The binder covered a mostly helical surface on a Bacillaceae protein annotated as a group-specific protein, of which the sequence shown may be a single domain. Along this surface, glycines lay among hydrophobic side chains, with a few polar and charged residues nearby. Every structure and binding effect described here was computed, and none was measured.

The target sequence was: MKFYIASSLSNKEQVRYLASRLEEKGFLHTYDWTKNENVNTLEKLAAIGEAEKAAVMDANFFILVLPGGFGSHTELGMAIGSGKRIYIYSASNEPFNPEKTTTFYHIDGISKFVGDFDQFVGHIIKMELAYNA

The starting binder, a 92-residue miniprotein, was: SEEEQEEIEDLMQMLYSMYLMLDFLRGNQSGNPENQRLAAALLREMLNEARARVRARRAQASPENQEAYDQLEAFVDFLESMVSELEERLSQ

Co-folded model of the target and the binder:
Amino acid sequence: MKFYIASSLSNKEQVRYLASRLEEKGFLHTYDWTKNENVNTLEKLAAIGEAEKAAVMDANFFILVLPGGFGSHTELGMAIGSGKRIYIYSASNEPFNPEKTTTFYHIDGISKFVGDFDQFVGHIIKMELAYNA
Amino acid sequence: SEEEQEEIEDLMQMLYSMYLMLDFLRGNQSGNPENQRLAAALLREMLNEARARVRARRAQASPENQEAYDQLEAFVDFLESMVSELEERLSQ
């Protein structure tokens, strides 16, 4: 089973940790954008964007580690549109407050998790191992 | 200024990422139609936010960057037409 992780660059360490934990369980990382170097040409930016789009499409499950930016939300839209299993993490309830956030996080089939990041990692592993059992 | 150029580049990347999502949704019809509608609704919200950001930053831009903002607004208009076509398709 393959996974893609969307997040902001500020969450780089959390993304690497989550990917490492999933890879230890035999899951395949479709694209590790945390290894990208600075890119300052339009051609290279377009190539990275196409690689990320293909990687979301190739994934069996999609993970969003909040806070995320515009790019991570376009990837969320691709995952929604293609019916991927979706997991969303936040350290707090604020992104999921229906008075203060988009209703898109509350779609059926999206697993929302609030709290400790290590517990989120364990939650995904448990769910995806059970899904494949 | 260097700061203004970075803002323009950030806006271009923002619009390009929306184009990639839109191109994907337009070409991928194998999914559940409800999922497609929800993704299109998210894309609409993002386009509305993107348009507002382009206009707000243009209001503060120097005269030398007005042509770049013409191009950004043209890209927004292009995305608008494509999102409208997608929405019409999904309403049928």

The binder met the target through its first two helices. Each mutant was made from the best design so far, termed the reference, and compared with it.

The predicted verdict on M21K, in the binder's first helix, was a large loss of binding. M21 had rested against target T74, G77 and M78, and with lysine no reliable complex could be modelled. The likely cost was that of burying a charge in a largely nonpolar hollow.

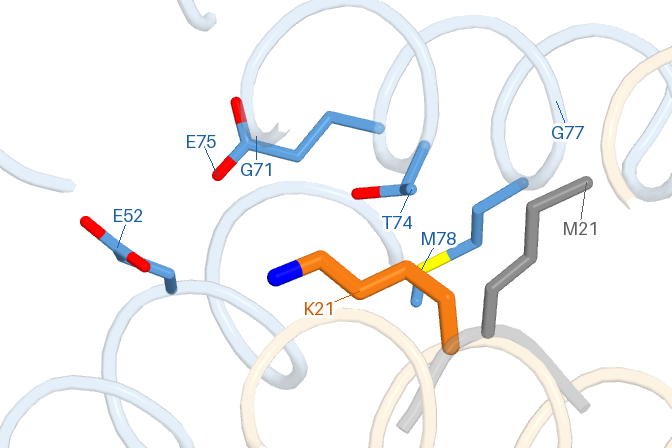
M21K is shown near target T74, G77 and M78, with the old side chain in gray, the new one in orange and target residues in blue. Each close-up shows one of several predicted models, with close polar atoms joined by dashes; the discussion ignores those that don't recur across predictions.

The mutation M46S, in the second helix, greatly reduced predicted engagement. The methionine had reached target F70, H73 and T74, whereas the serine mutant had no dependable placement. A short, polar side chain probably left this patch unfilled.

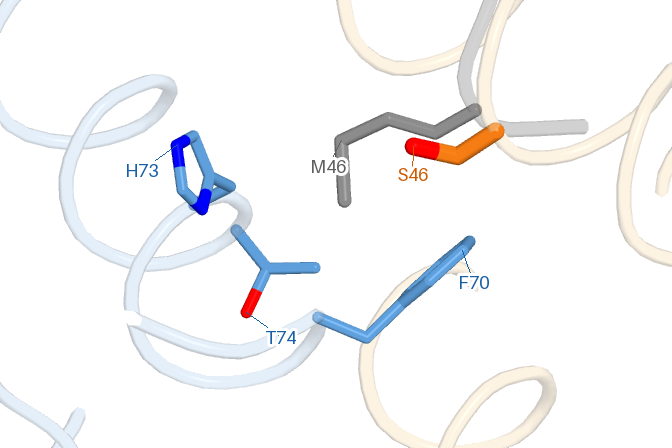
M46S is shown beside target F70, H73 and T74, with the mutant laid onto the earlier design's pose.

When L42E was introduced into the same helix, the complex was predicted to be far weaker. L42 had lain against target F104, and the mutant's binding mode was uncertain. A carboxylate presumably paid to shed its water here and gained little from the aromatic ring.

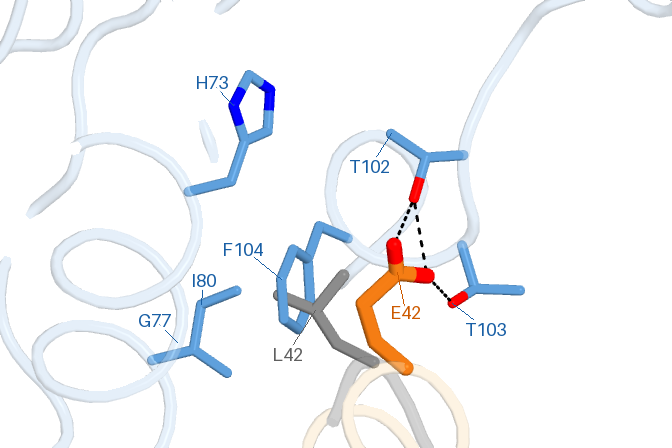
L42E is shown with target H73, G77, I80 and F104.

For M46F, the computed verdict was an improvement, and this mutant became the reference. Phenylalanine kept the methionine's partners, target F70, H73 and T74, and may have covered them with a more rigid surface. Elsewhere, binder S17, L20 and L25 gained contacts with target T74, K53 and G81, respectively, while binder A39 drew back from I80 and binder E49 from F70. Some of the benefit may therefore have come from a resettling of the interface.

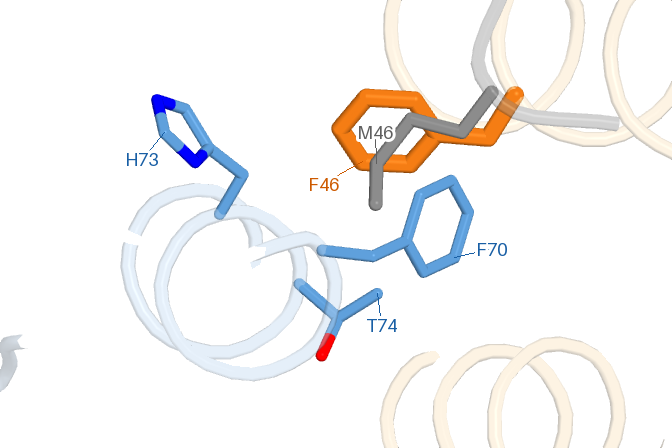
M46F is shown with target F70, H73 and T74.

With F46L, modelled engagement was comparable to that of the reference, and phenylalanine was retained. Leucine touched the same target residues. Binder L42 gained target L76, and binder E49 and A50 reached F70, while L25 lost G81. The position thus seemed to need hydrophobic bulk, though not necessarily a ring.

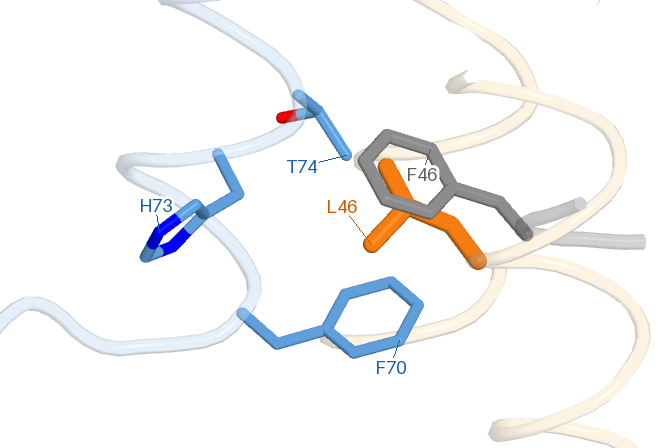
F46L is shown with target F70, H73 and T74.

Introducing F24Q into the first helix gave a weaker predicted complex. F24 had spanned target K53, V56, M57, M78 and S82, but glutamine kept only K53 and M57, and binder L25 also slipped off G81. A flexible amide appeared to be a poor substitute for a broad ring that bridged neighbouring stretches of the target.

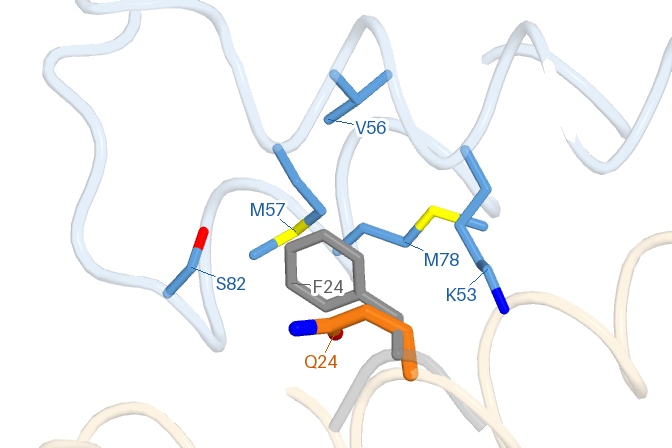
F24Q is shown with target K53, V56, M57, M78 and S82.

M14L, earlier in that helix, was judged much worse for predicted binding. M14 had leaned on target F70, and the leucine mutant could not be placed with confidence. Since both residues are hydrophobic, the reach or flexibility of unbranched methionine may have mattered.

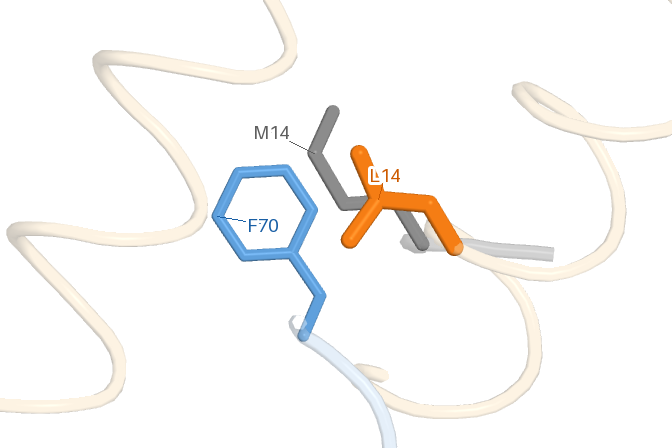
M14L is shown beside target F70.

The effect of L25V, also in the first helix, was a steep fall in modelled engagement. L25 had touched target G81, and valine left the pose unresolved. That contact had been lost without penalty in F46L, so it hardly explained the result. Valine's branching next to the backbone may instead have disturbed the binder's own helix.

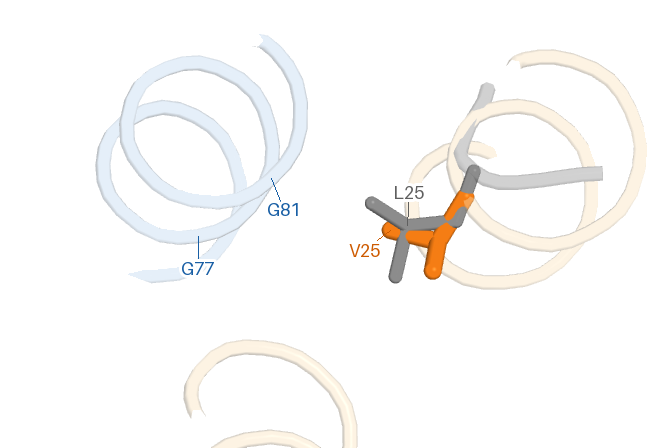
L25V is shown near target G77 and G81.

Once A39T was introduced into the second helix, the computed complex was far weaker. A39 had only grazed target G77, I80 and G81, and no convincing arrangement emerged with threonine. Glycines let a partner helix come very close, so there may have been no room for a larger, branched residue.

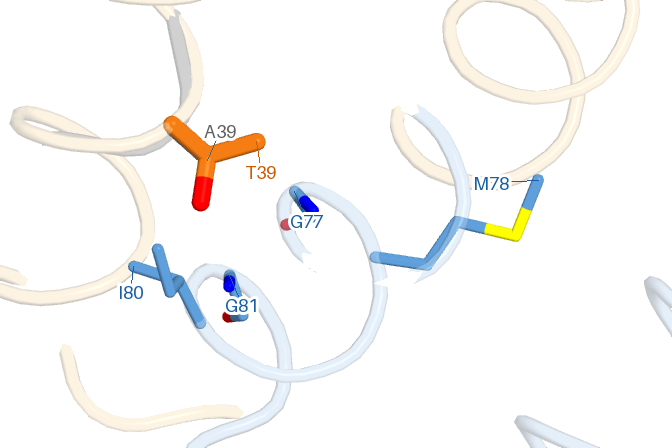
A39T is shown near target G77, M78, I80 and G81, with the mutant superposed on the earlier design's pose.

For A41V, two residues along, predicted binding worsened sharply. The alanine had sat against target F104, whereas the valine mutant lacked a trustworthy pose. The added methyl groups may have crowded the ring, and valine is also less suited to a helix than alanine.

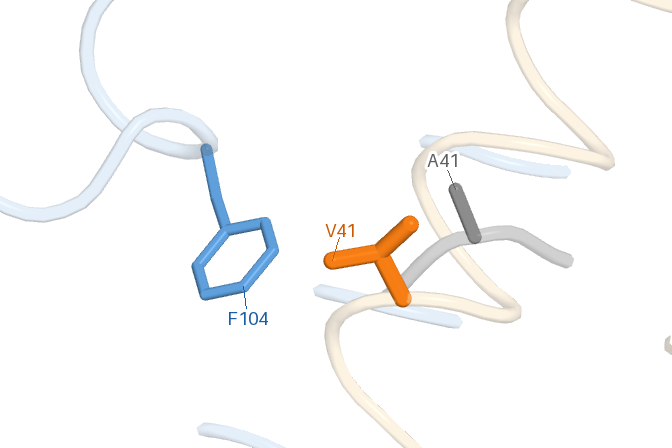
A41V is shown beside target F104.

The charge reversal E45R, in the second helix, strongly reduced predicted engagement. E45 had hydrogen-bonded to target T102 in the starting design and lay against F104 in the reference. With arginine, the binder found no well-defined position. The contacts did not reveal whether charge or size was responsible.

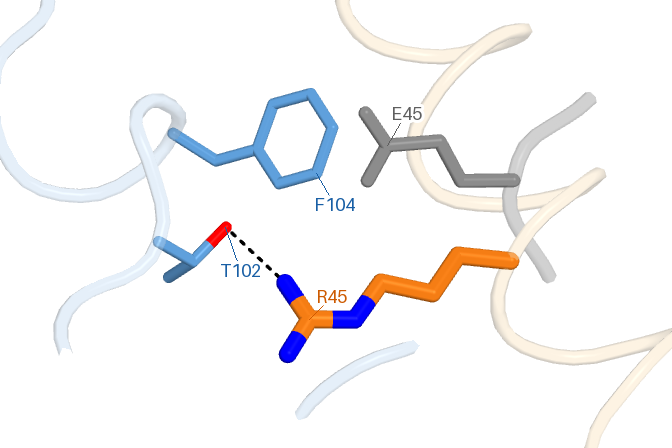
E45R is shown with target T102 and F104.

With M14E in the first helix, the complex was expected to be much weaker. The methionine's contact with target F70 again gave way to an uncertain pose. Glutamate offered an unbranched stem but a charged tip, so the two mutations at this position together suggested a need for both methionine's shape and its nonpolar character.

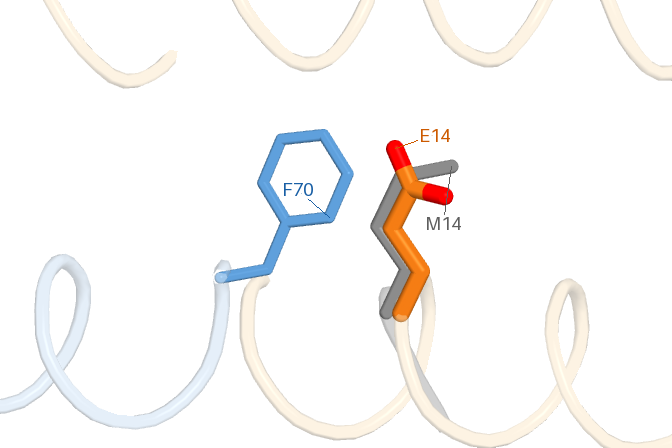
M14E is shown beside target F70.

G31F, in the loop between the two helices, improved predicted binding and was carried forward. The glycine had made no persistent contact, whereas phenylalanine settled against target M57, G81 and S82, although binder L25 gave up G81. The ring probably extended the hydrophobic patch already partly covered by binder F24.

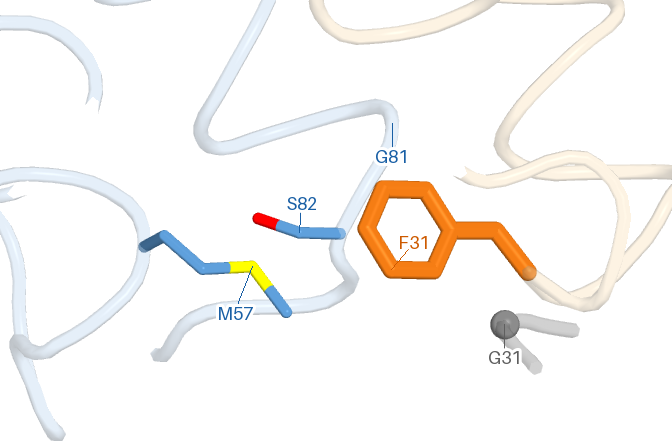
G31F is shown with target M57, G81 and S82.

Under L38I, in the second helix, modelled engagement fell far below that of the new reference. Leucine had touched target I107, and isoleucine kept this partner while adding I80 and F104. The contacts therefore did not account for the loss. Branching near the backbone may have strained the helix or its fit.

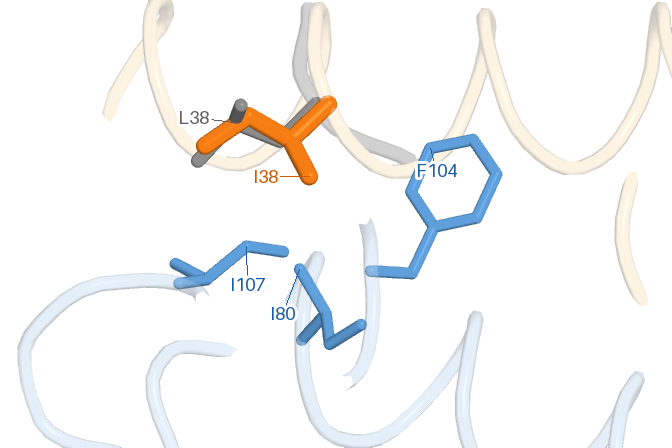
L38I is shown with target I80, F104 and I107.

When S17F was introduced into the first helix, the predicted complex was far weaker. S17 had fitted against target T74, and the phenylalanine mutant could not be reliably positioned. The ring was probably too large for so close an approach.

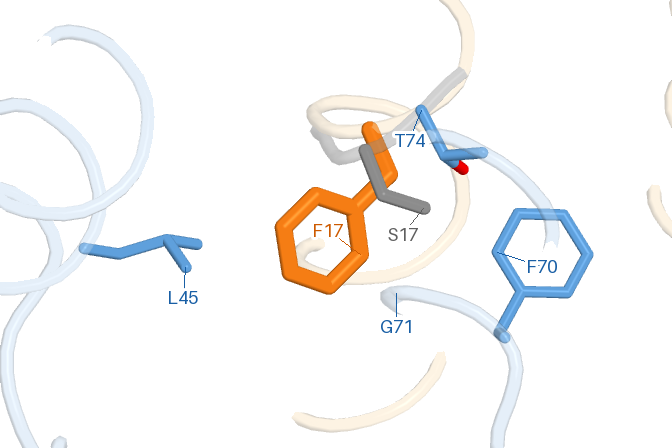
S17F is shown with target L45, F70, G71 and T74.

The computed verdict on L42M, in the second helix, was favourable, and it joined the reference. Leucine had touched only target F104, but methionine also reached L76, G77 and I80, and binder L38 gained a contact with I80. A long, flexible, uncharged chain seemed able to follow this recess more closely.

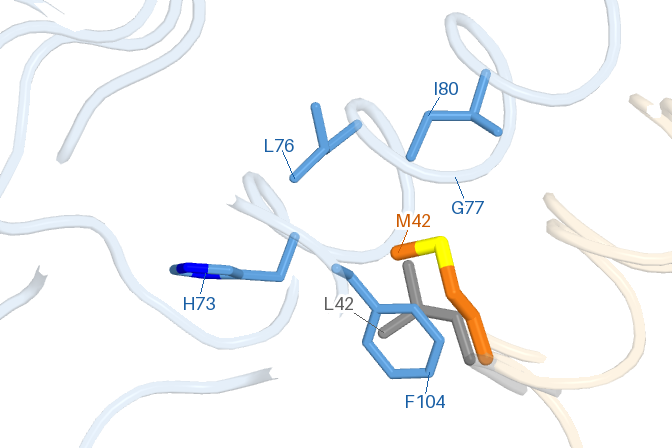
L42M is shown with target H73, L76, G77, I80 and F104.

M42I then caused a large drop in predicted engagement, and methionine was kept. Its contacts with target L76, G77, I80 and F104 were replaced by no credible binding mode. Isoleucine is hydrophobic but shorter and branched at its base, which suggested that the recess selected for shape as well as chemistry.

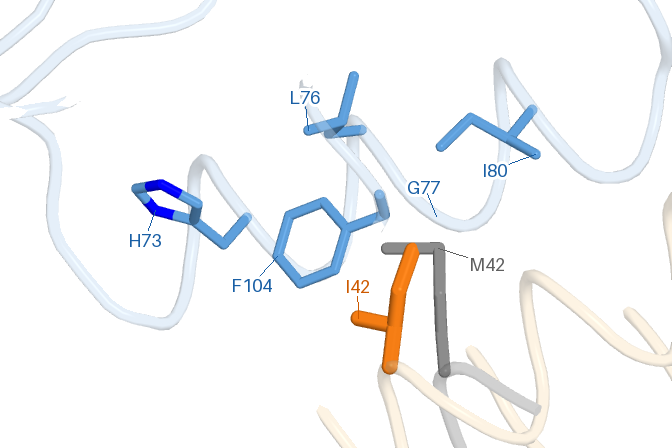
M42I is shown with target H73, L76, G77, I80 and F104.

The best design combined M46F, G31F and L42M. It was predicted to bind far better than the starting design, with a confidently modelled interface.

Its sequence was: SEEEQEEIEDLMQMLYSMYLMLDFLRGNQSFNPENQRLAAAMLREFLNEARARVRARRAQASPENQEAYDQLEAFVDFLESMVSELEERLSQ

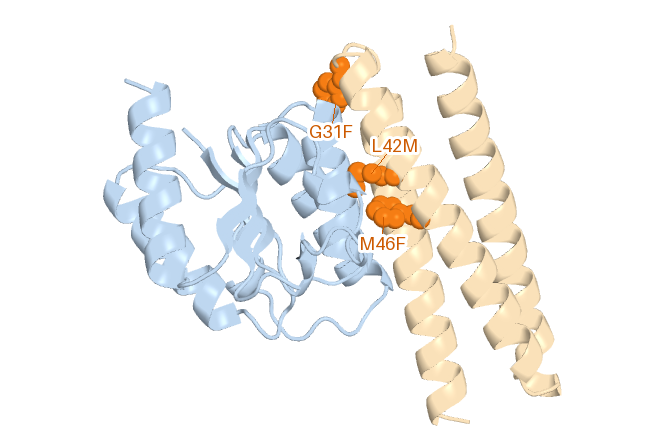
The whole final complex is shown with the target in pale blue, the binder in pale orange and the side chains that differ from the start as orange spheres.

Overall, the predictions favoured a closely fitted hydrophobic face along the target stretch from F70 to S82. On the binder, this meant methionine at 14 against target F70, at 21 over T74, G77 and M78, and at 42 among L76, G77, I80 and F104. Phenylalanine was preferred at binder positions 24 and 31, around target M57 and S82, while either phenylalanine or leucine served at 46, against F70, H73 and T74. Binder positions 17, 39 and 41 fared better with their small residues, 25 and 38 with leucine, and 45 with glutamate. Binder D23 retained a salt bridge to target K53, though its contribution was untested. The predictions disfavoured charged or polar replacements for the hydrophobic anchors, added bulk where the helices came close, and valine, isoleucine or threonine at every helical position where one was tried.